The target was the CRISPR-associated endonuclease Cas2 from Sutterella.

Target sequence: MLIYAKYLVCYDVSSNSRRKKFSDALKDLGLVSMQGSVFYGDLKPAEVRALARKTAELLDPKEDKCFWFPCRLEVKDIQKCIGYDDWSFAEVDGHGTL

Starting minibinder sequence: QSLFDEYSSMSPEELLEEAKSELEELDVEEDEEAREMKEQMLDNAKQIEENLDKGGSFSSKTIKLLLIALLQAIDALYEEFEEKQ

Predicted complex (target, then binder):
């Protein structure tokens, strides 16, 4: 059985080229954008390690910042916040969440 | 009233101070796993604080959401540690 946890991945990338490559890597991991610099979704331990490798591979340690942490946010909680009322997220192995 | 609703009424600065206060009060020194989690949460709080103070790319609403998520994680750590006691 695979174990997932919800993660927030936050970044500040100054280069448009690096930002595009990094955001595509986050999408490939199954994360979904909440806004341009914040991604949310389920990650397995192996995918967290892959995230760390992609950060080291794609980002400039002098100009870019990235951090992530596990969270207990649910879609309904995010939707209660100002500016996120219509935001939605499908679970990794499902078609939608309630 | 849920903790999420309570946190939602607070400013980003108030949320940051609350998170720092709760982490500083958390005594998990005898549990290596909990101590590592506390250290990571402190680093996350510092990263969010730097974005807030230095005018990073995160909007005020985004910083608030990140801090609420962090506070929920801290509350969960408190609950897990108390269950071990």
């Amino acid at each position: 059985m695979l174990i997932y946890a919800k993660y927030l991945v936050c970044y500040d990338v100054s280069s448009n080229s690096r930002r595009k490559k990094f955001s595509d890597a986050l999408k490939d991991l199954g994360l979904v954008s909440m806004q341009g610099s914040v991604f949310y979704g389920d990650l397995k331990p192996a995918e967290v390690r892959a995230l760390a490798r992609k950060t080291a591979e794609l980002l400039d340690p002098k100009e870019d910042k990235c951090f992530w942490f596990p969270c207990r946010l649910e879609v309904k909680d995010i939707q209660k916040c100002i500016g996120y009322d219509d935001w939605s997220f499908a679970e990794v192995d499902g078609h939608g969440t309630l | 009233q849920s903790l999420f609703d309570e946190y939602s009424s607070m400013s980003p600065e108030e949320l940051l101070e609350e998170a720092k206060s709760e982490l500083e009060e958390l005594d998990v020194e005898e549990d290596e796993e909990a101590r590592e989690m506390k250290e990571q949460m402190l680093d996350n709080a510092k990263q969010i604080e730097e974005n807030l103070d230095k005018g990073g790319s995160f909007s005020s609403k985004t910083i608030k959401l990140l801090l609420i998520a962090l506070l929920q994680a801290i509350d969960a750590l408190y609950e897990e540690f108390e269950e071990k006691q």

All structures and binding effects described here were predicted by computer, not measured at the bench.

The first mutant carried Q40→F in the binder's helix 3, where glutamine had only grazed target W68. It underperformed the starting design in silico. The new ring lay against target W68 and F69, but binder T62 lost its hydrogen bond to target Y84, and other helix 4 contacts disappeared. The local gain apparently came at a greater cost elsewhere.

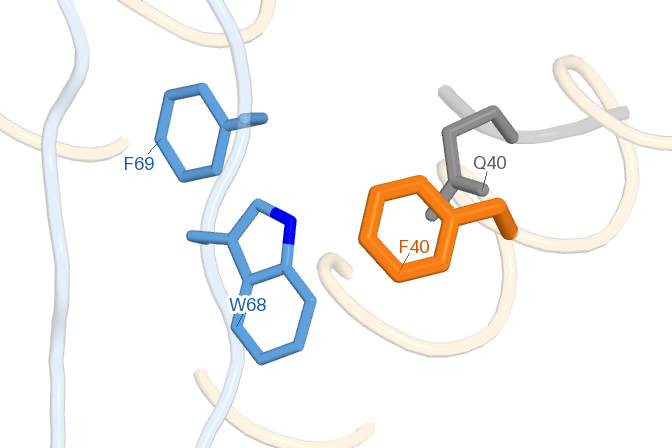
Q40→F beside target W68 and F69, with the old side chain gray, the new one orange and target residues blue. In every panel, a dashed line is a polar contact in that particular model; the description keeps to bonds found in a majority of the models.

The next mutant combined D5→T, F58→Y, L65→E and L70→M. D5 had formed a salt bridge with target K80, loop residue F58 had touched target C10, S37, V38 and F67, and L70 had brushed target F69. L65, in helix 4, had nestled among target M34, L73, I78 and Y84. Computed binding fell sharply, and no reliable complex was predicted. Burying a charge at 65 was a plausible cause, though not an isolated one.

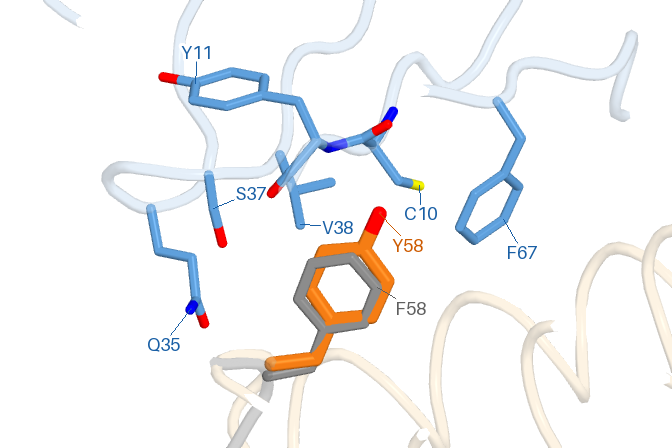
F58→Y, laid onto the earlier pose, near target C10, V38 and F67.

N44→Q lengthened a helix 3 side chain that rested on target F69. Computed binding went down. Glutamine kept that contact and binder K61 reached target I82, but the salt bridge from binder E80 to target R72 was lost, which may have outweighed the gain.

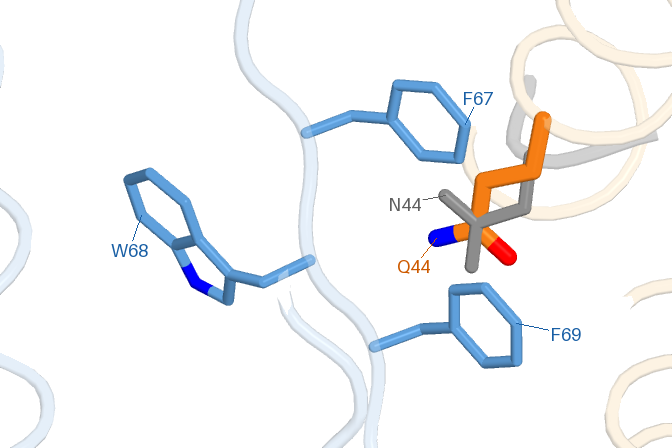
N44→Q with target F67, W68 and F69.

Q40→F was then joined by I48→L and L66→M. I48 had leaned on target F67, and L66 on target L8 and C10. This mutant underperformed badly in silico and had no dependable binding mode. All three new residues were hydrophobic, so suitable chemistry alone was evidently not enough.

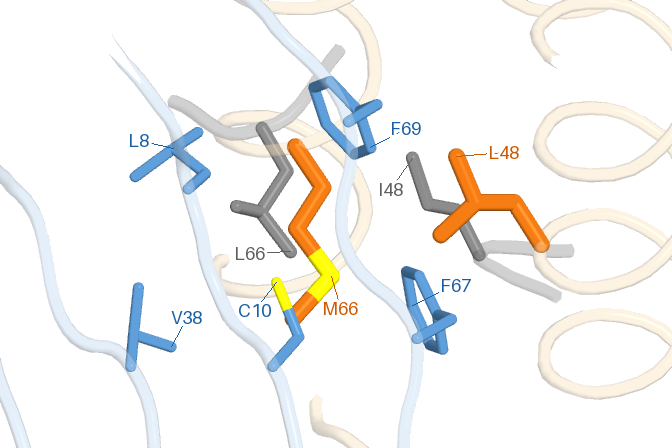
L66→M and I48→L near target L8, C10, F67 and F69.

Another mutant grouped L66→M with Q1→N, N44→D and E50→Q. Q1 had no lasting target contact, N44 touched target F69, and E50 skimmed target K65. It outperformed the starting design in silico and became the current lead, carrying all four substitutions forward. The binder shifted: M66 spanned target C10, F67 and F69, D44 stayed on F69, and binder S57 hydrogen-bonded to target D12, while N1 and Q50 made no persistent contact. Flexible methionine may have suited the aromatic surface, but its share of the gain was unknown.

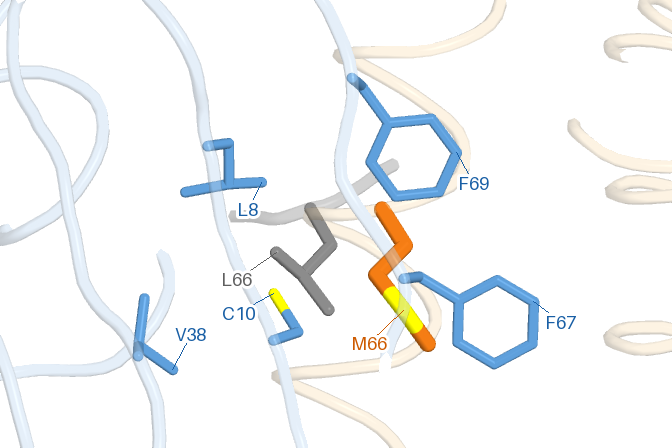
L66→M among target L8, C10, V38, F67 and F69.

Q47→E, I48→L, L70→V and E80→D were tested on this lead. Q47 and I48 had both touched target F67, L70 lay on target F69, and E80 no longer held a contact. Computed binding dropped steeply, leaving no trustworthy pose. Disturbed packing over the two rings was one possible reason.

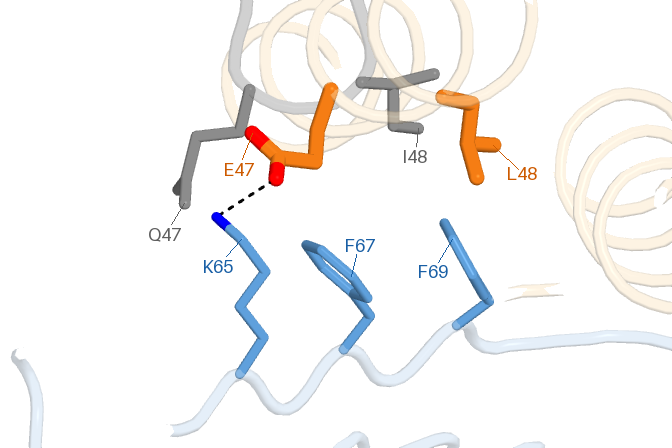
Q47→E and I48→L near target K65, F67 and F69.

I48→L was next made alone, changing only the branching of a side chain against target F67. The mutant greatly underperformed the current lead in silico, and its placement was uncertain. Isoleucine's shape seemed to matter, either for meeting the ring or for supporting helix 3. This substitution could have accounted for both earlier declines that included it.

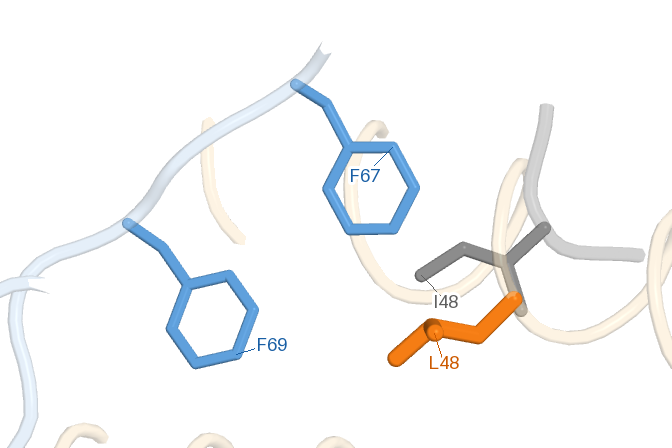
I48→L beside target F67 and F69.

Q47→E returned with L65→K, M66→R and L70→I. L65 had sat among target L8, L73, I78 and C81, while the other three covered target F67 or F69. Computed binding went far down, with no credible complex. Charges at 65 and 66 probably paid a heavy price for leaving water to enter a nonpolar site.

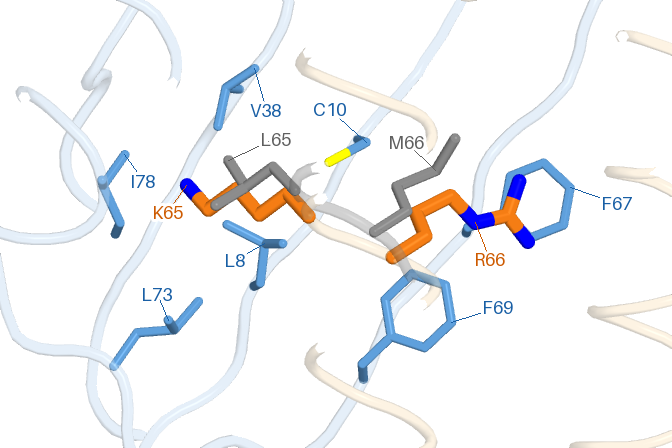
L65→K and M66→R, laid onto the earlier pose, near target L8, C10, F67 and L73.

D44→Q, Q47→R and N51→E altered one face of helix 3. D44 had touched target F69 and Q47 target F67, while N51 was free. Computed binding went up, and this mutant became the current lead. Q44 and R47 kept their ring contacts and hydrogen-bonded to the backbone of target W68 and C66, respectively, while E51 formed a salt bridge with target K65. Long polar side chains seemed to suit this strand. Since glutamine at 44 had lowered computed binding earlier, its value probably depended on the pose or its neighbors.

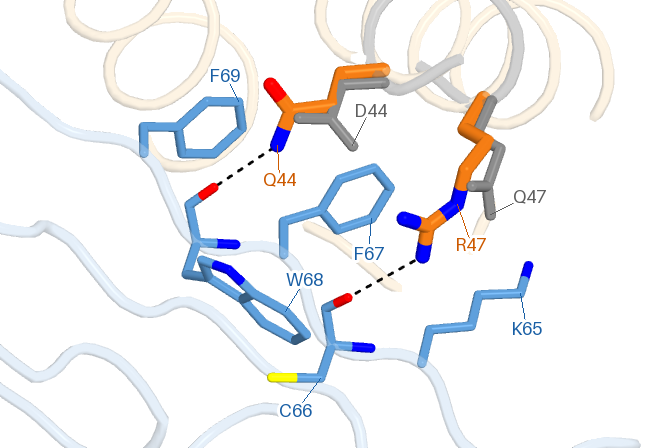
D44→Q and Q47→R along target K65 to F69.

The following mutant contained D5→E, R47→D and F58→L. D5 now only brushed target K80, R47 held target C66 and F67, and F58 touched target C10, Y11, D12, K65 and F67. It underperformed by a wide margin in silico. E5 and D47 made no stable contact, and L58 retained only target D12. The shorter residues at 47 and 58 presumably lacked the reach.

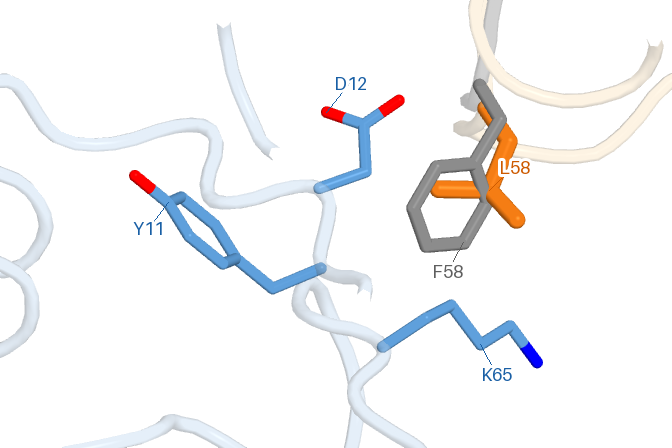
F58→L, with the old binder laid onto the new pose, near target Y11, D12 and K65.

S2→E, K61→A and Q72→E came next. S2 was free, K61 touched target I82, and Q72 hydrogen-bonded to the backbone of target R72 and L73. Computed binding declined. E2 remained free and A61 still touched target I82, but E72 traded the backbone bonds for a salt bridge with target R72. Glutamate cannot donate hydrogen bonds as glutamine does, and the exchange may have been a poor one.

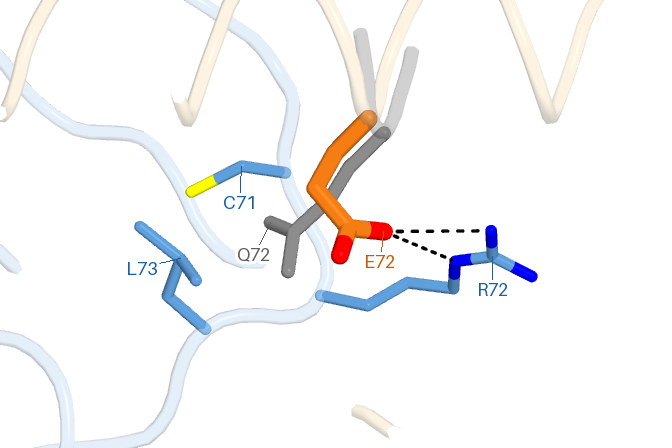
Q72→E with target C71, R72 and L73.

A76→I enlarged a helix 4 residue that scarcely reached target R72. This mutant strongly outperformed the current lead in silico and replaced it. Isoleucine contacted target P70, C71 and R72, probably filling space that alanine had left open. Here the gain belonged to a single substitution.

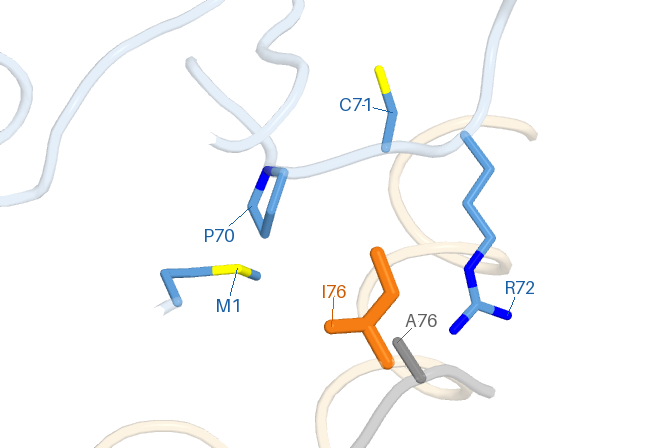
A76→I with target M1, P70, C71 and R72.

K61→Y, L70→I and Q72→F changed helix 4 residues that met target I82, F69 and the R72–L73 backbone, respectively. Computed binding went down markedly. Y61 reached target C81 and D85, I70 stayed on target F69, and F72 touched target L73 without hydrogen bonding. Binder F58 and L65 also lost contacts, suggesting that the added rings unsettled the existing fit.

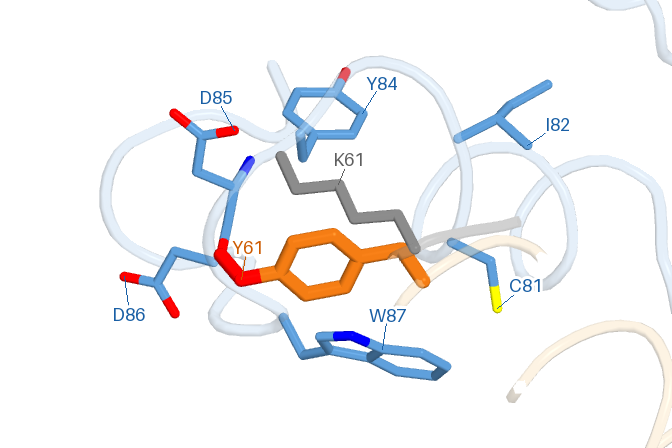
K61→Y near target C81, I82, Y84 and D85.

A further mutant carried F4→K, R47→W, E51→Y and L70→Q. F4, in helix 1, had touched target L73 and D77, R47 and E51 had made polar bonds to target C66 and K65, and L70 had covered target F69. In silico, it underperformed the current lead. K4 lost contact, Q70 stayed on target F69, W47 lay against target K65 and F67, and Y51 hydrogen-bonded to target D12. These contacts perhaps did not repay the lost backbone bond and salt bridge.

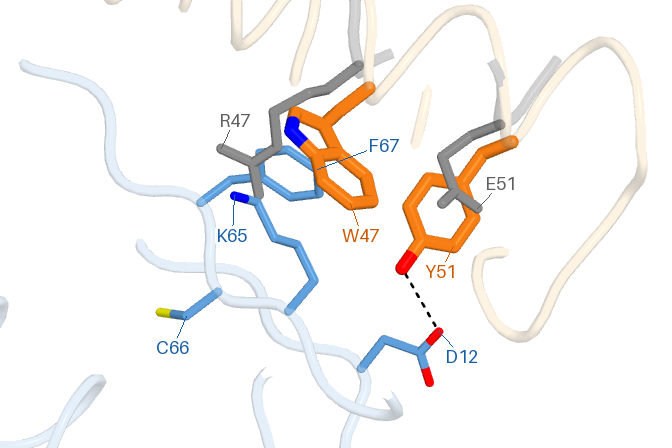
R47→W and E51→Y near target D12, K65, C66 and F67.

E51→S, M66→Q and A69→T involved the salt-bridge partner of target K65 and two residues facing target F69. Computed binding decreased greatly, and no pose could be assigned with confidence. Serine could not form the bridge, and the other substitutions brought polar groups to a hydrophobic surface, so any might have contributed.

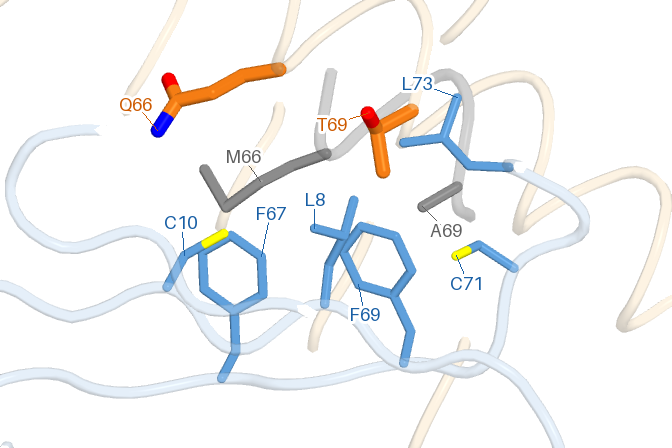
A69→T and M66→Q near target L8, C10, F67 and F69.

M66→Q was also combined with A73→L and I76→S. M66 had covered target C10, F67 and F69, and both A73 and I76 adjoined target P70. The mutant underperformed severely in silico, without a reliable pose. Serine likely surrendered isoleucine's packing, while leucine may have crowded the proline.

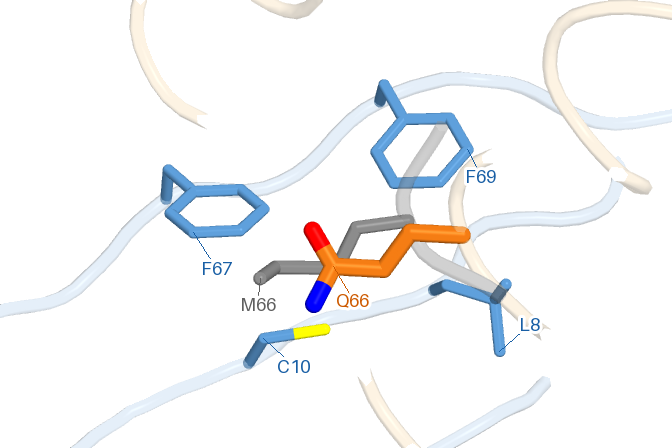
M66→Q with target L8, C10, F67 and F69.

L65→F placed a ring where leucine met target L8, L73, I78, C81 and I82. Computed binding fell a long way. Phenylalanine kept the same neighbors, but binder K61 lost target I82 and binder I76 lost target P70. The ring was probably too bulky for helix 4 to seat properly.

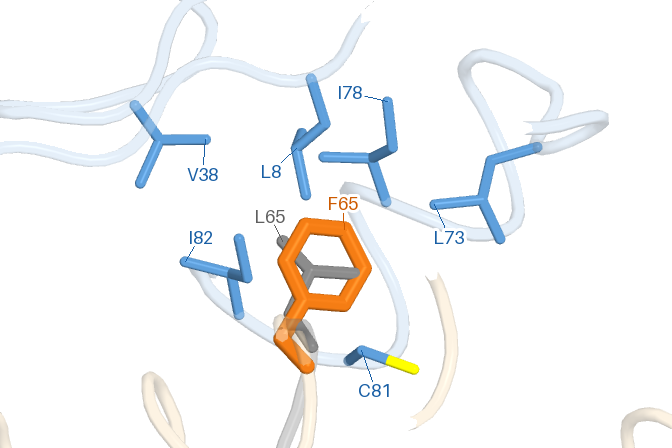
L65→F among target L8, V38, L73, I78, C81 and I82.

F58→W, A73→L and E79→L were made together. F58 had lain by target C10, D12 and F67, A73 had touched target P70, and E79 had formed a salt bridge with target R72. This mutant heavily underperformed in silico, and its binding mode was unresolved. Crowding at 58 or 73 and the missing charge at 79 were all possible causes.

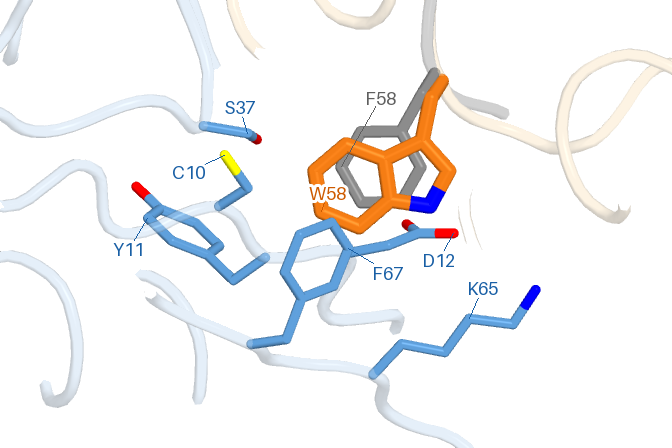
F58→W near target C10, Y11, D12, K65 and F67.

The best design overall was the lead produced by A76→I, which also carried Q1→N, N44→Q, Q47→R, E50→Q, N51→E and L66→M relative to the start. It far outperformed the starting design in silico, with a confidently predicted interface.

Final sequence: NSLFDEYSSMSPEELLEEAKSELEELDVEEDEEAREMKEQMLDQAKRIEQELDKGGSFSSKTIKLMLIALLQAIDILYEEFEEKQ

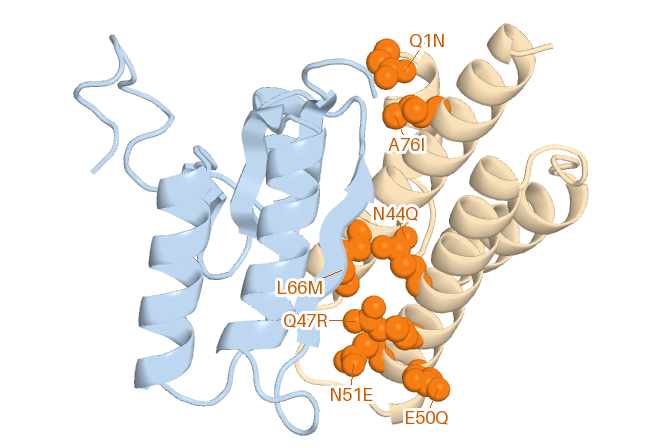
The final complex, with the target pale blue, the binder pale orange and side chains that differ from the start as orange spheres.

For this target, the predictions favored a closely fitted hydrophobic center: binder I48 and M66 over target F67 and F69, F58 beside target C10, L65 in the pocket around target L73 and I78, and I76 against target P70 to R72. Single substitutions gave the clearest support for isoleucine at 48 and 76 and leucine at 65. Evidence from combined substitutions also favored small residues at binder 69 and 73, backbone hydrogen bonds from binder Q44, R47 and Q72, and acidic residues at 51 and 79 opposite target K65 and R72. The changes to avoid, by these predictions, were charged or polar groups in the center, extra bulk at 65, a ring at 40, and trading backbone hydrogen bonds for other contacts.